The target was a DUF4258 domain-containing protein. Its binding site combined a stretch of strand with neighbouring helices and loops, and offered hydrophobic side chains alongside several charged ones.

Target sequence: MTSDKILEQVREAAAKRLLFLPHTIGQMSRGDRMMTTTEIETVVMTGELIESYPEDVRGQSCLILGFGENSRPIHVVCAPKDEYLAIITAYLPDPSKWSSNFRRRR

Starting minibinder, 82 residues: QPTLDEIFDDPKLLKEWAKKNFPKLKPVPYPDFLKDATPKGEFFELEKDEETGESYYAVRDNKGTIEVFKQKGDDNFLLGKI

The predicted pose of the binder on its target:
């Protein structure tokens, strides 16, 4: 599947409904992160596809980079489904593991 | 009379339901899946559909926004904000 195609599927699925795994909601709510669902929506609707995971056990998924409040970088791993976008995980990229523009693994 | 799904899937009906019902609710302790959540956040049990086993809950985030979810098994579907 091409990068353009999976991103289109992500946008289409996100426009229908977002599904959050239990772990993801818990991680978003941590006091040192406090990521909002509005930030996640923004990332998946407007962000940049930076990795694809066609062999994910949860189905085909991808990593999207976007920016939340105060221009903070946010990575969202998500999987488009027919009626919803599954938000598998979300985090603030660790600069020890990611390049300075957050697009490449170190 | 609309079903829980019809109310909670329609932003207008959800806001009307919340205006009537939400002021009567009190927050309850966070469930296990929110164990890492900030103490300032709040969790509210809303409705439960006994036939389907689906539950509705709300959380107040650190900005004061109330977000409504439907939980089906492990899946948490964001329905809207109030």

In the starting complex, the binder's fourth strand paired with the target through backbone hydrogen bonds, from N76 to target F20 and from L78 to target L18. Binder F33, L34 and F69 lay against target I25, while binder loops reached target S29 and M34. Binder D9, K63 and K81 formed salt bridges with target R17, E69 and E41, respectively. All structures and binding effects described here were predicted by computation, and none was measured. Each mutant was made from, and compared with, the best design up to that point, termed the working design.

Binding with F69L and K81M was predicted to worsen sharply. Binder F69, in the third strand, had rested on target F20 and I25, while K81, in the fourth, had hydrogen-bonded to target T37 and T38 and paired with target E41. The mutant could not be placed reliably on the target. Leucine offers less surface than phenylalanine and methionine lacks lysine's charged amine, so either substitution could have been responsible.

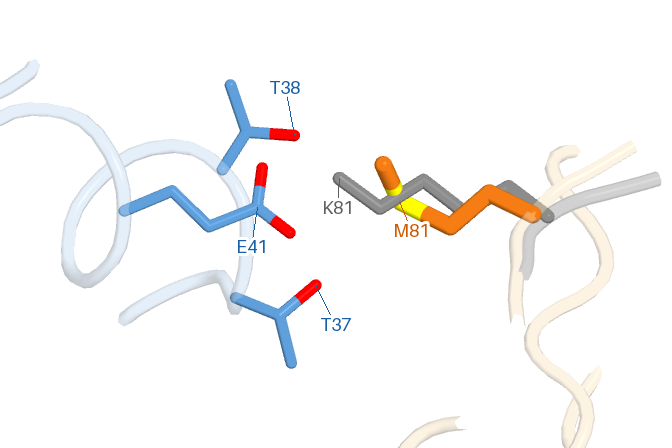
K81M near target T37, T38 and E41, with the mutant laid onto the earlier design's pose, the old side chain in gray, the new one in orange and target residues in blue. The close-ups each come from a single predicted structure, whose polar contacts are dashed; the text counts only contacts that most of the models share.

Predicted binding to the target under N76W was impaired. Besides its strand pairing, binder N76 had made a side-chain hydrogen bond to the backbone of target F20 and had nestled against target F20 and I25. No dependable binding mode emerged for the mutant, possibly because the indole was too bulky for this space.

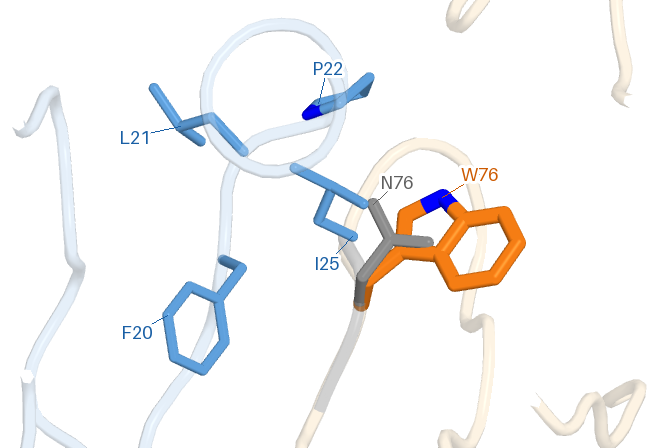
N76W beside target F20, L21, P22 and I25.

In this binder, N76Y reduced predicted binding. The position of the binder was again uncertain. Like tryptophan, tyrosine probably could not reproduce the short reach of the asparagine amide to the backbone of target F20, and the starting sequence remained the working design.

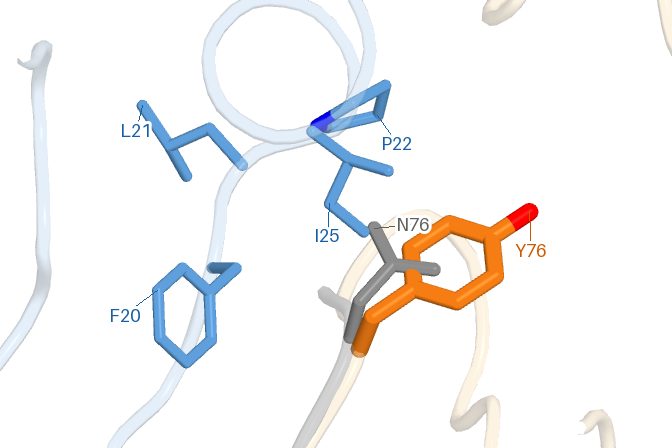
N76Y beside target F20, L21, P22 and I25.

Binding with T38N was predicted to improve. This binder loop position kept its backbone hydrogen bond to target S29, while its packing shifted from target M34 to G31. Asparagine, which is compact and common in turns, may have let the two loops fit together more comfortably. The substitution entered the working design.

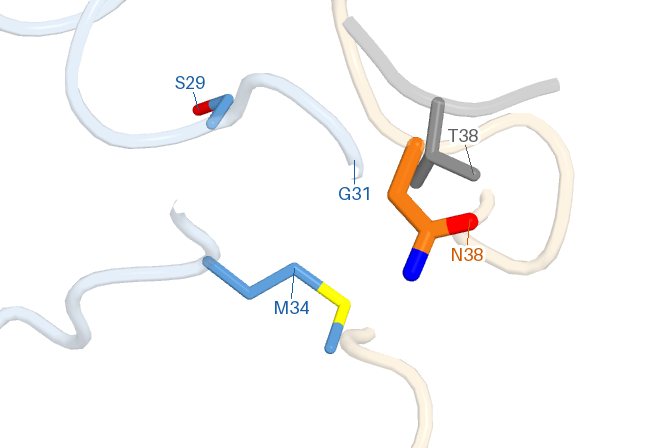
Binder T38N with target S29, G31 and M34.

Modelled binding to the target under G41I was improved. The glycine, in a binder loop, had made no consistent contact, whereas isoleucine lay against target S29 and M34, plausibly burying more nonpolar surface. Binder K70 also ceased to sit near the similarly charged target R17. G41I was carried forward with T38N.

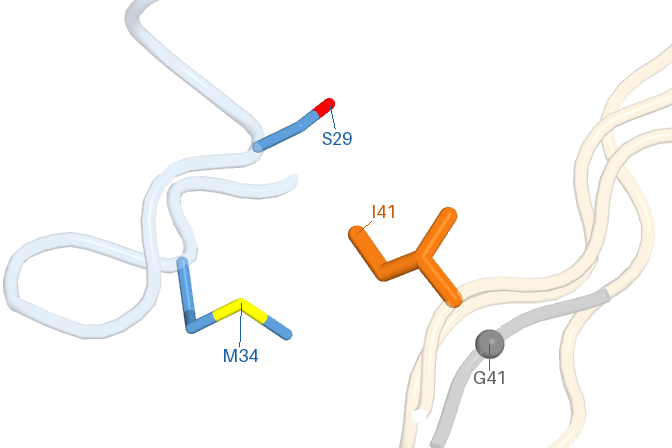
G41I with target S29 and M34.

In this binder, F33M with N38S greatly reduced predicted binding. Binder F33, in a loop, had covered target P22 and I25, and N38 had bonded to target S29 while touching G31 and M34. The mutant gave no trustworthy complex. Both the loss of the rigid ring and the shorter serine could have weakened packing, but their effects were not separated.

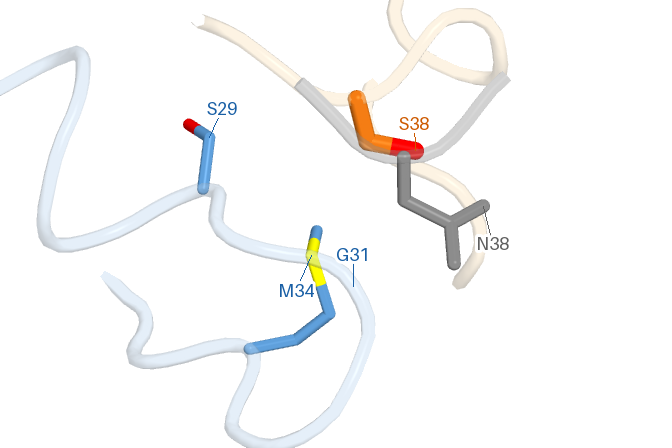
N38S with target S29, G31 and M34.

Binding with D36K and L78E was computed to worsen severely. Binder D36, in a loop, had only grazed target R30, whereas L78 had paired with target L18 and packed against target F20 and T37. The mutant's placement was unresolved. Burying a carboxylate at position 78 was a likely cost, although a lysine near target R30 could also have been repelled.

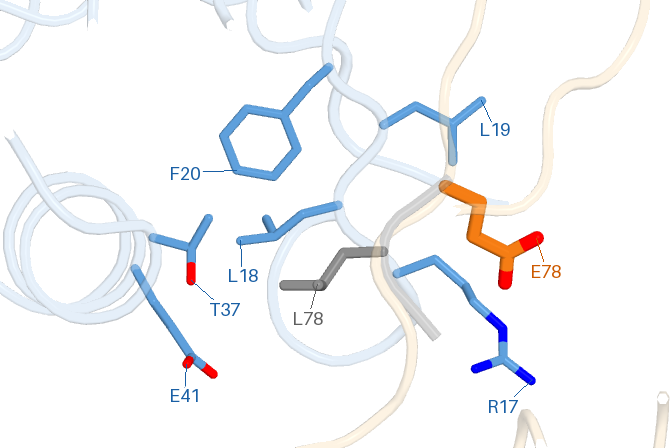
L78E among target R17, L18, L19, F20, T37 and E41.

Predicted binding to the target under I41E and N62E was strongly impaired. Both binder loop residues had contacted target M34, and I41 had also touched target S29. No reliable arrangement was obtained for the mutant. Two glutamates would be poor partners for a methionine and might repel each other, though neither was tested alone.

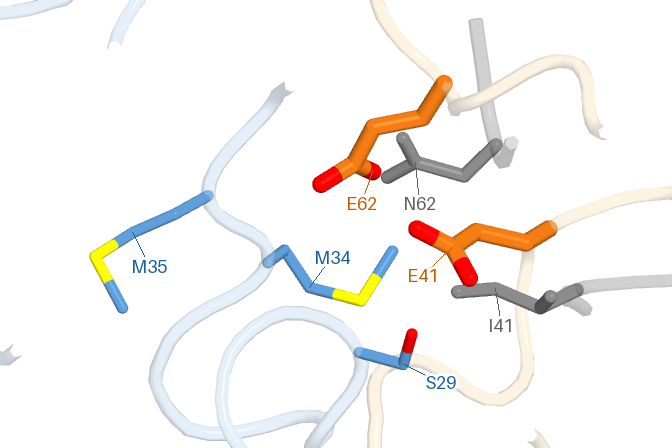
I41E and N62E near target S29, M34 and M35, with the mutant laid onto the earlier design's pose.

In this binder, N38Y reduced modelled binding. Tyrosine retained the backbone hydrogen bond to target S29 and the packing against target G31 and M34, so the local contacts did not explain the decline. Elsewhere, binder K70 returned to the vicinity of target R17. The working design kept N38.

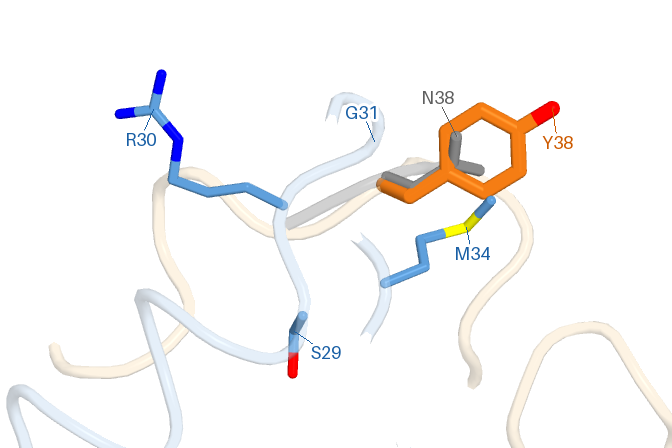
N38Y with target S29, R30, G31 and M34.

Binding with D9E and N62P was predicted to improve. In the binder's first helix, E9 maintained the salt bridge to target R17, and D5 formed another to the same arginine. Binder P62 lay against target M34, as the asparagine had. Glutamate's longer reach or proline's rigid, nonpolar ring may have helped, but the gain could not be assigned to either. It came even though binder F77 lost contact with target R17 and binder K70 approached that residue. Both substitutions joined the working design.

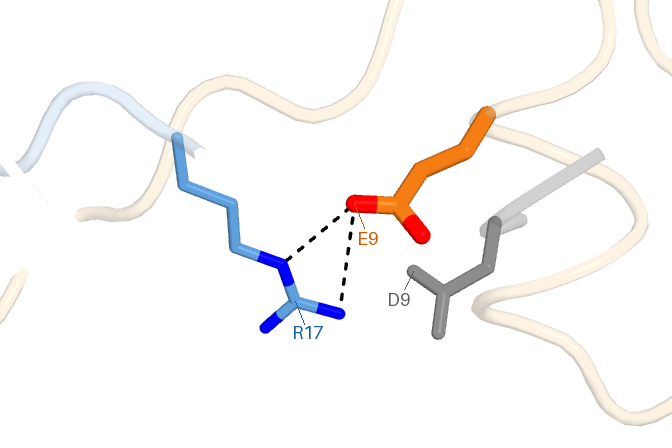
D9E with target R17.

Computed binding to the target under F77A was severely impaired. Binder F77, in the fourth strand, had packed against target L19 and Y84, whereas alanine merely brushed target R17, L18 and L19. The salt bridge from binder D5 to target R17 also disappeared. A methyl group was probably too small to cover the hydrophobic patch occupied by the ring.

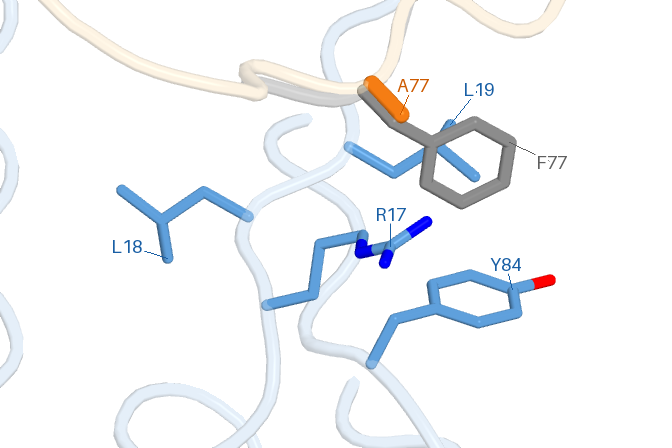
F77A with target R17, L18, L19 and Y84.

In this binder, L79K sharply reduced predicted binding. The leucine, also in the fourth strand, had made only marginal contact with target R17, and lysine found no stable partner. Around that arginine, binder D5 lost its salt bridge, K70 was no longer close and F77 regained contact. Such a slight original contact hardly accounted for the effect, so the added positive charge may have disturbed target R17.

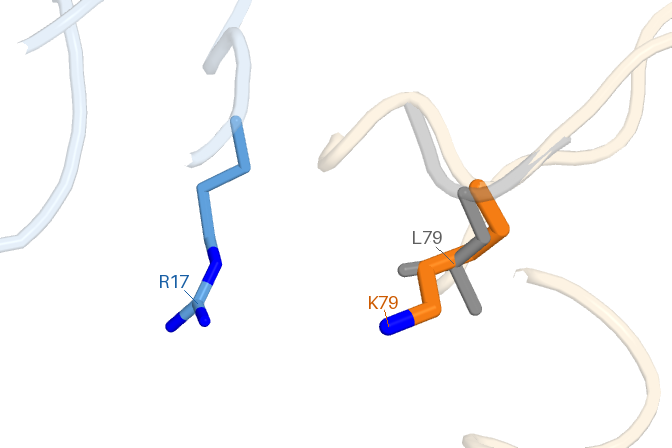
L79K with target R17.

Binding with K70M and K81R was predicted to worsen. Methionine removed the like charge that the binder's third strand had held near target R17, but made no lasting contact itself. Binder R81 preserved the hydrogen bonds to target T37 and T38 and the salt bridge to target E41. Elsewhere, binder L78 lost its packing against target F20, and target R17 exchanged its bridge to binder D5 for contact with F77. These indirect changes may have outweighed any relief of repulsion.

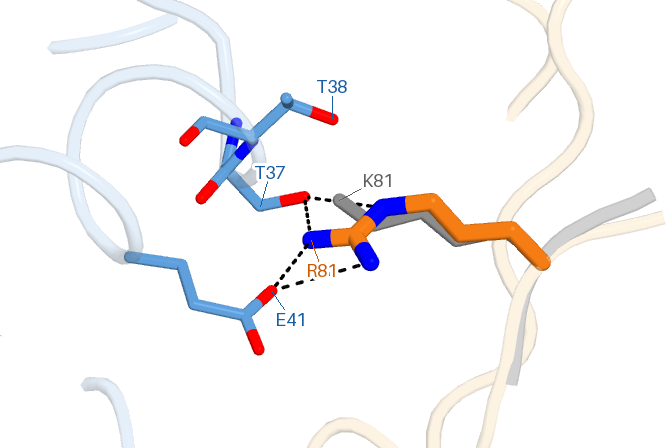
K81R with target T37, T38 and E41.

Modelled binding to the target under E9W and N76L was greatly impaired. Binder W9 lay against target R17 but could not replace the salt bridge. Binder L76 kept the strand pairing with target F20, lost the side-chain hydrogen bond, and packed against target P22 and I25 instead of F20 and I25. Binder F69 and D74 also lost contact with target F20 and P22, respectively. Each substitution thus removed a polar interaction, and either could have contributed.

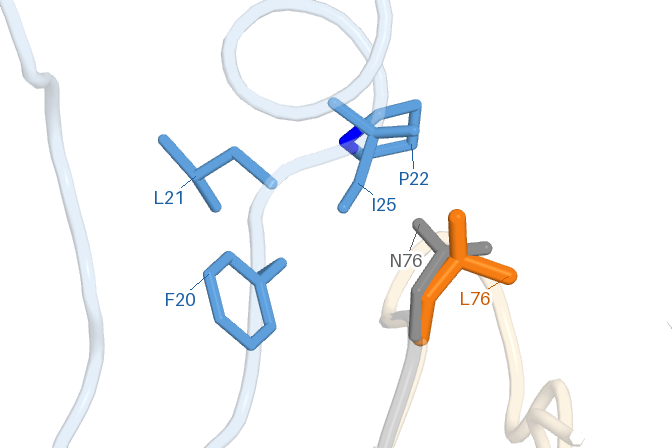
N76L in the double mutant, with target F20, L21, P22 and I25.

In this binder, E67Y markedly reduced predicted binding. Binder E67, in the third strand, had both touched and hydrogen-bonded to target T37, and tyrosine kept only the packing. Binder D5, F33 and L78 also lost contact with target R17, P22 and F20, respectively, suggesting that the larger ring unsettled the wider interface.

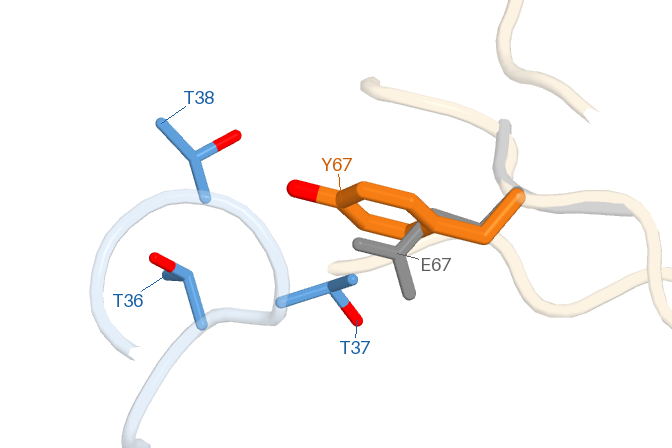
E67Y with target T36, T37 and T38.

Binding with N38I and D75L was computed to worsen substantially. Binder I38 retained the backbone bond to target S29 and the contact with target M34, but no longer touched G31. In the fourth strand, binder L75 rested on target L19 as the aspartate had, while L78 parted from target T37. A β-branched residue may suit the loop at position 38 poorly, as threonine had seemed to, but the cost could not be divided between the substitutions.

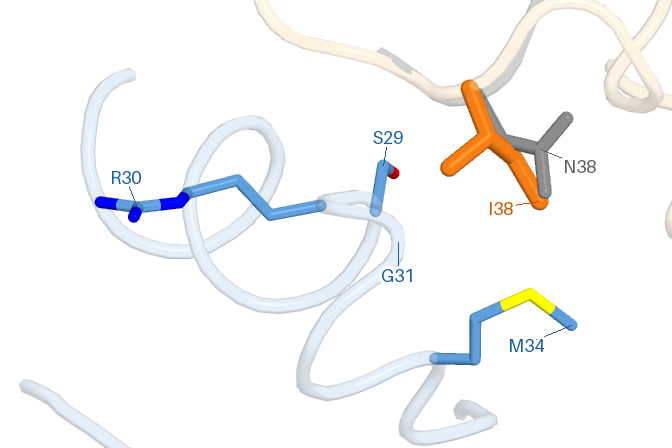
N38I with target S29, R30, G31 and M34.

Predicted binding to the target under N76L alone was impaired. Leucine again kept the strand pairing without the side-chain bond to target F20, and the same binder F69 and D74 contacts were lost. Binder N38 also parted from target G31, while K81 gained packing against target T37. With N76W and N76Y, this suggested that position 76 favored a compact, hydrogen-bonding amide. The decline was smaller than for E9W and N76L together, implying that E9W had carried its own cost.

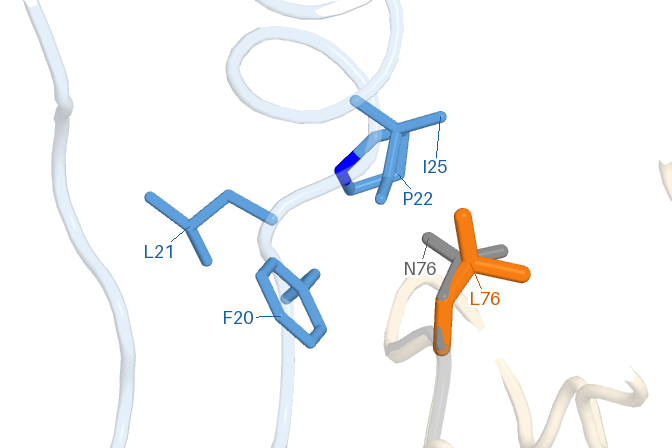
N76L as a single substitution, with target F20, L21, P22 and I25.

In this binder, E9N with D75P greatly reduced modelled binding. Binder N9 offered target R17 a hydrogen bond in place of a salt bridge, and the bridge from binder D5 vanished too, although F77 regained contact with the arginine. Binder P75 still lay against target L19, but F69 and N76 both lost their packing against target F20. The missing charge, distortion of the fourth strand by proline, or both could have been responsible.

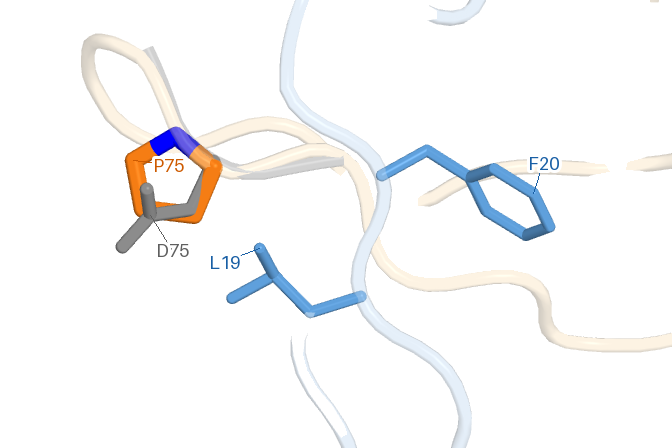
D75P with target L19 and F20.

Binding with P62F and K81H was predicted to worsen. Binder F62 kept the contact with target M34 and also reached T36. Binder H81 hydrogen-bonded to target T37 and T38 but, being shorter than lysine and largely uncharged, made no salt bridge to target E41. Target R17 again traded its bridge to binder D5 for contact with F77. The lost charge pairs may have outweighed the extra packing, though neither substitution was tested alone.

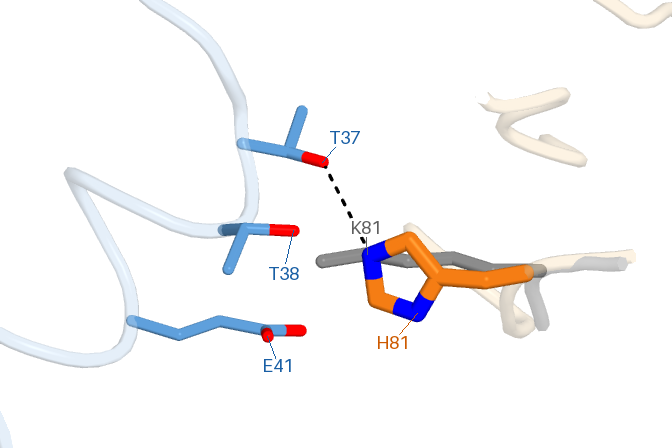
K81H with target T37, T38 and E41.

The best design overall carried D9E, T38N, G41I and N62P. It was predicted to bind far better than the starting minibinder, and its interface was modelled with confidence.

Final sequence: QPTLDEIFEDPKLLKEWAKKNFPKLKPVPYPDFLKDANPKIEFFELEKDEETGESYYAVRDPKGTIEVFKQKGDDNFLLGKI

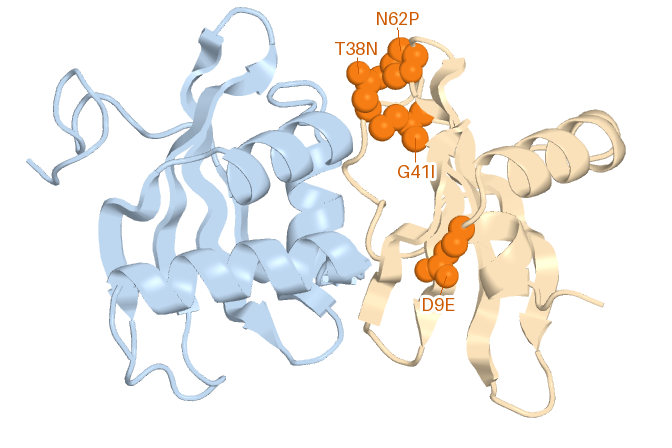
The final complex, with the target in pale blue, the binder in pale orange and the side chains introduced by D9E, T38N, G41I and N62P as orange spheres.

Taken together, the predictions favored a binder whose fourth strand paired with target L18 and F20, with a compact amide at position 76, an aromatic ring at 77 over target L19 and Y84, and leucines at 78 and 79. The best design also kept phenylalanines at 33 and 69 against target I25, although these, like L78, were changed only in double mutants. Against the target surface from S29 to M34, the preferred binder residues were asparagine at 38, a hydrophobic isoleucine at 41 and, less certainly, proline at 62. The favored polar partners were an acid at binder position 9 for target R17, glutamate at 67 for target T37 and lysine at 81 for target T37, T38 and E41. The predictions disfavored bulky or nonpolar side chains at 76, a small one at 77, a positive charge at 79, tyrosine at 38 or 67 and, on the evidence of double mutants, carboxylates facing target F20 or M34.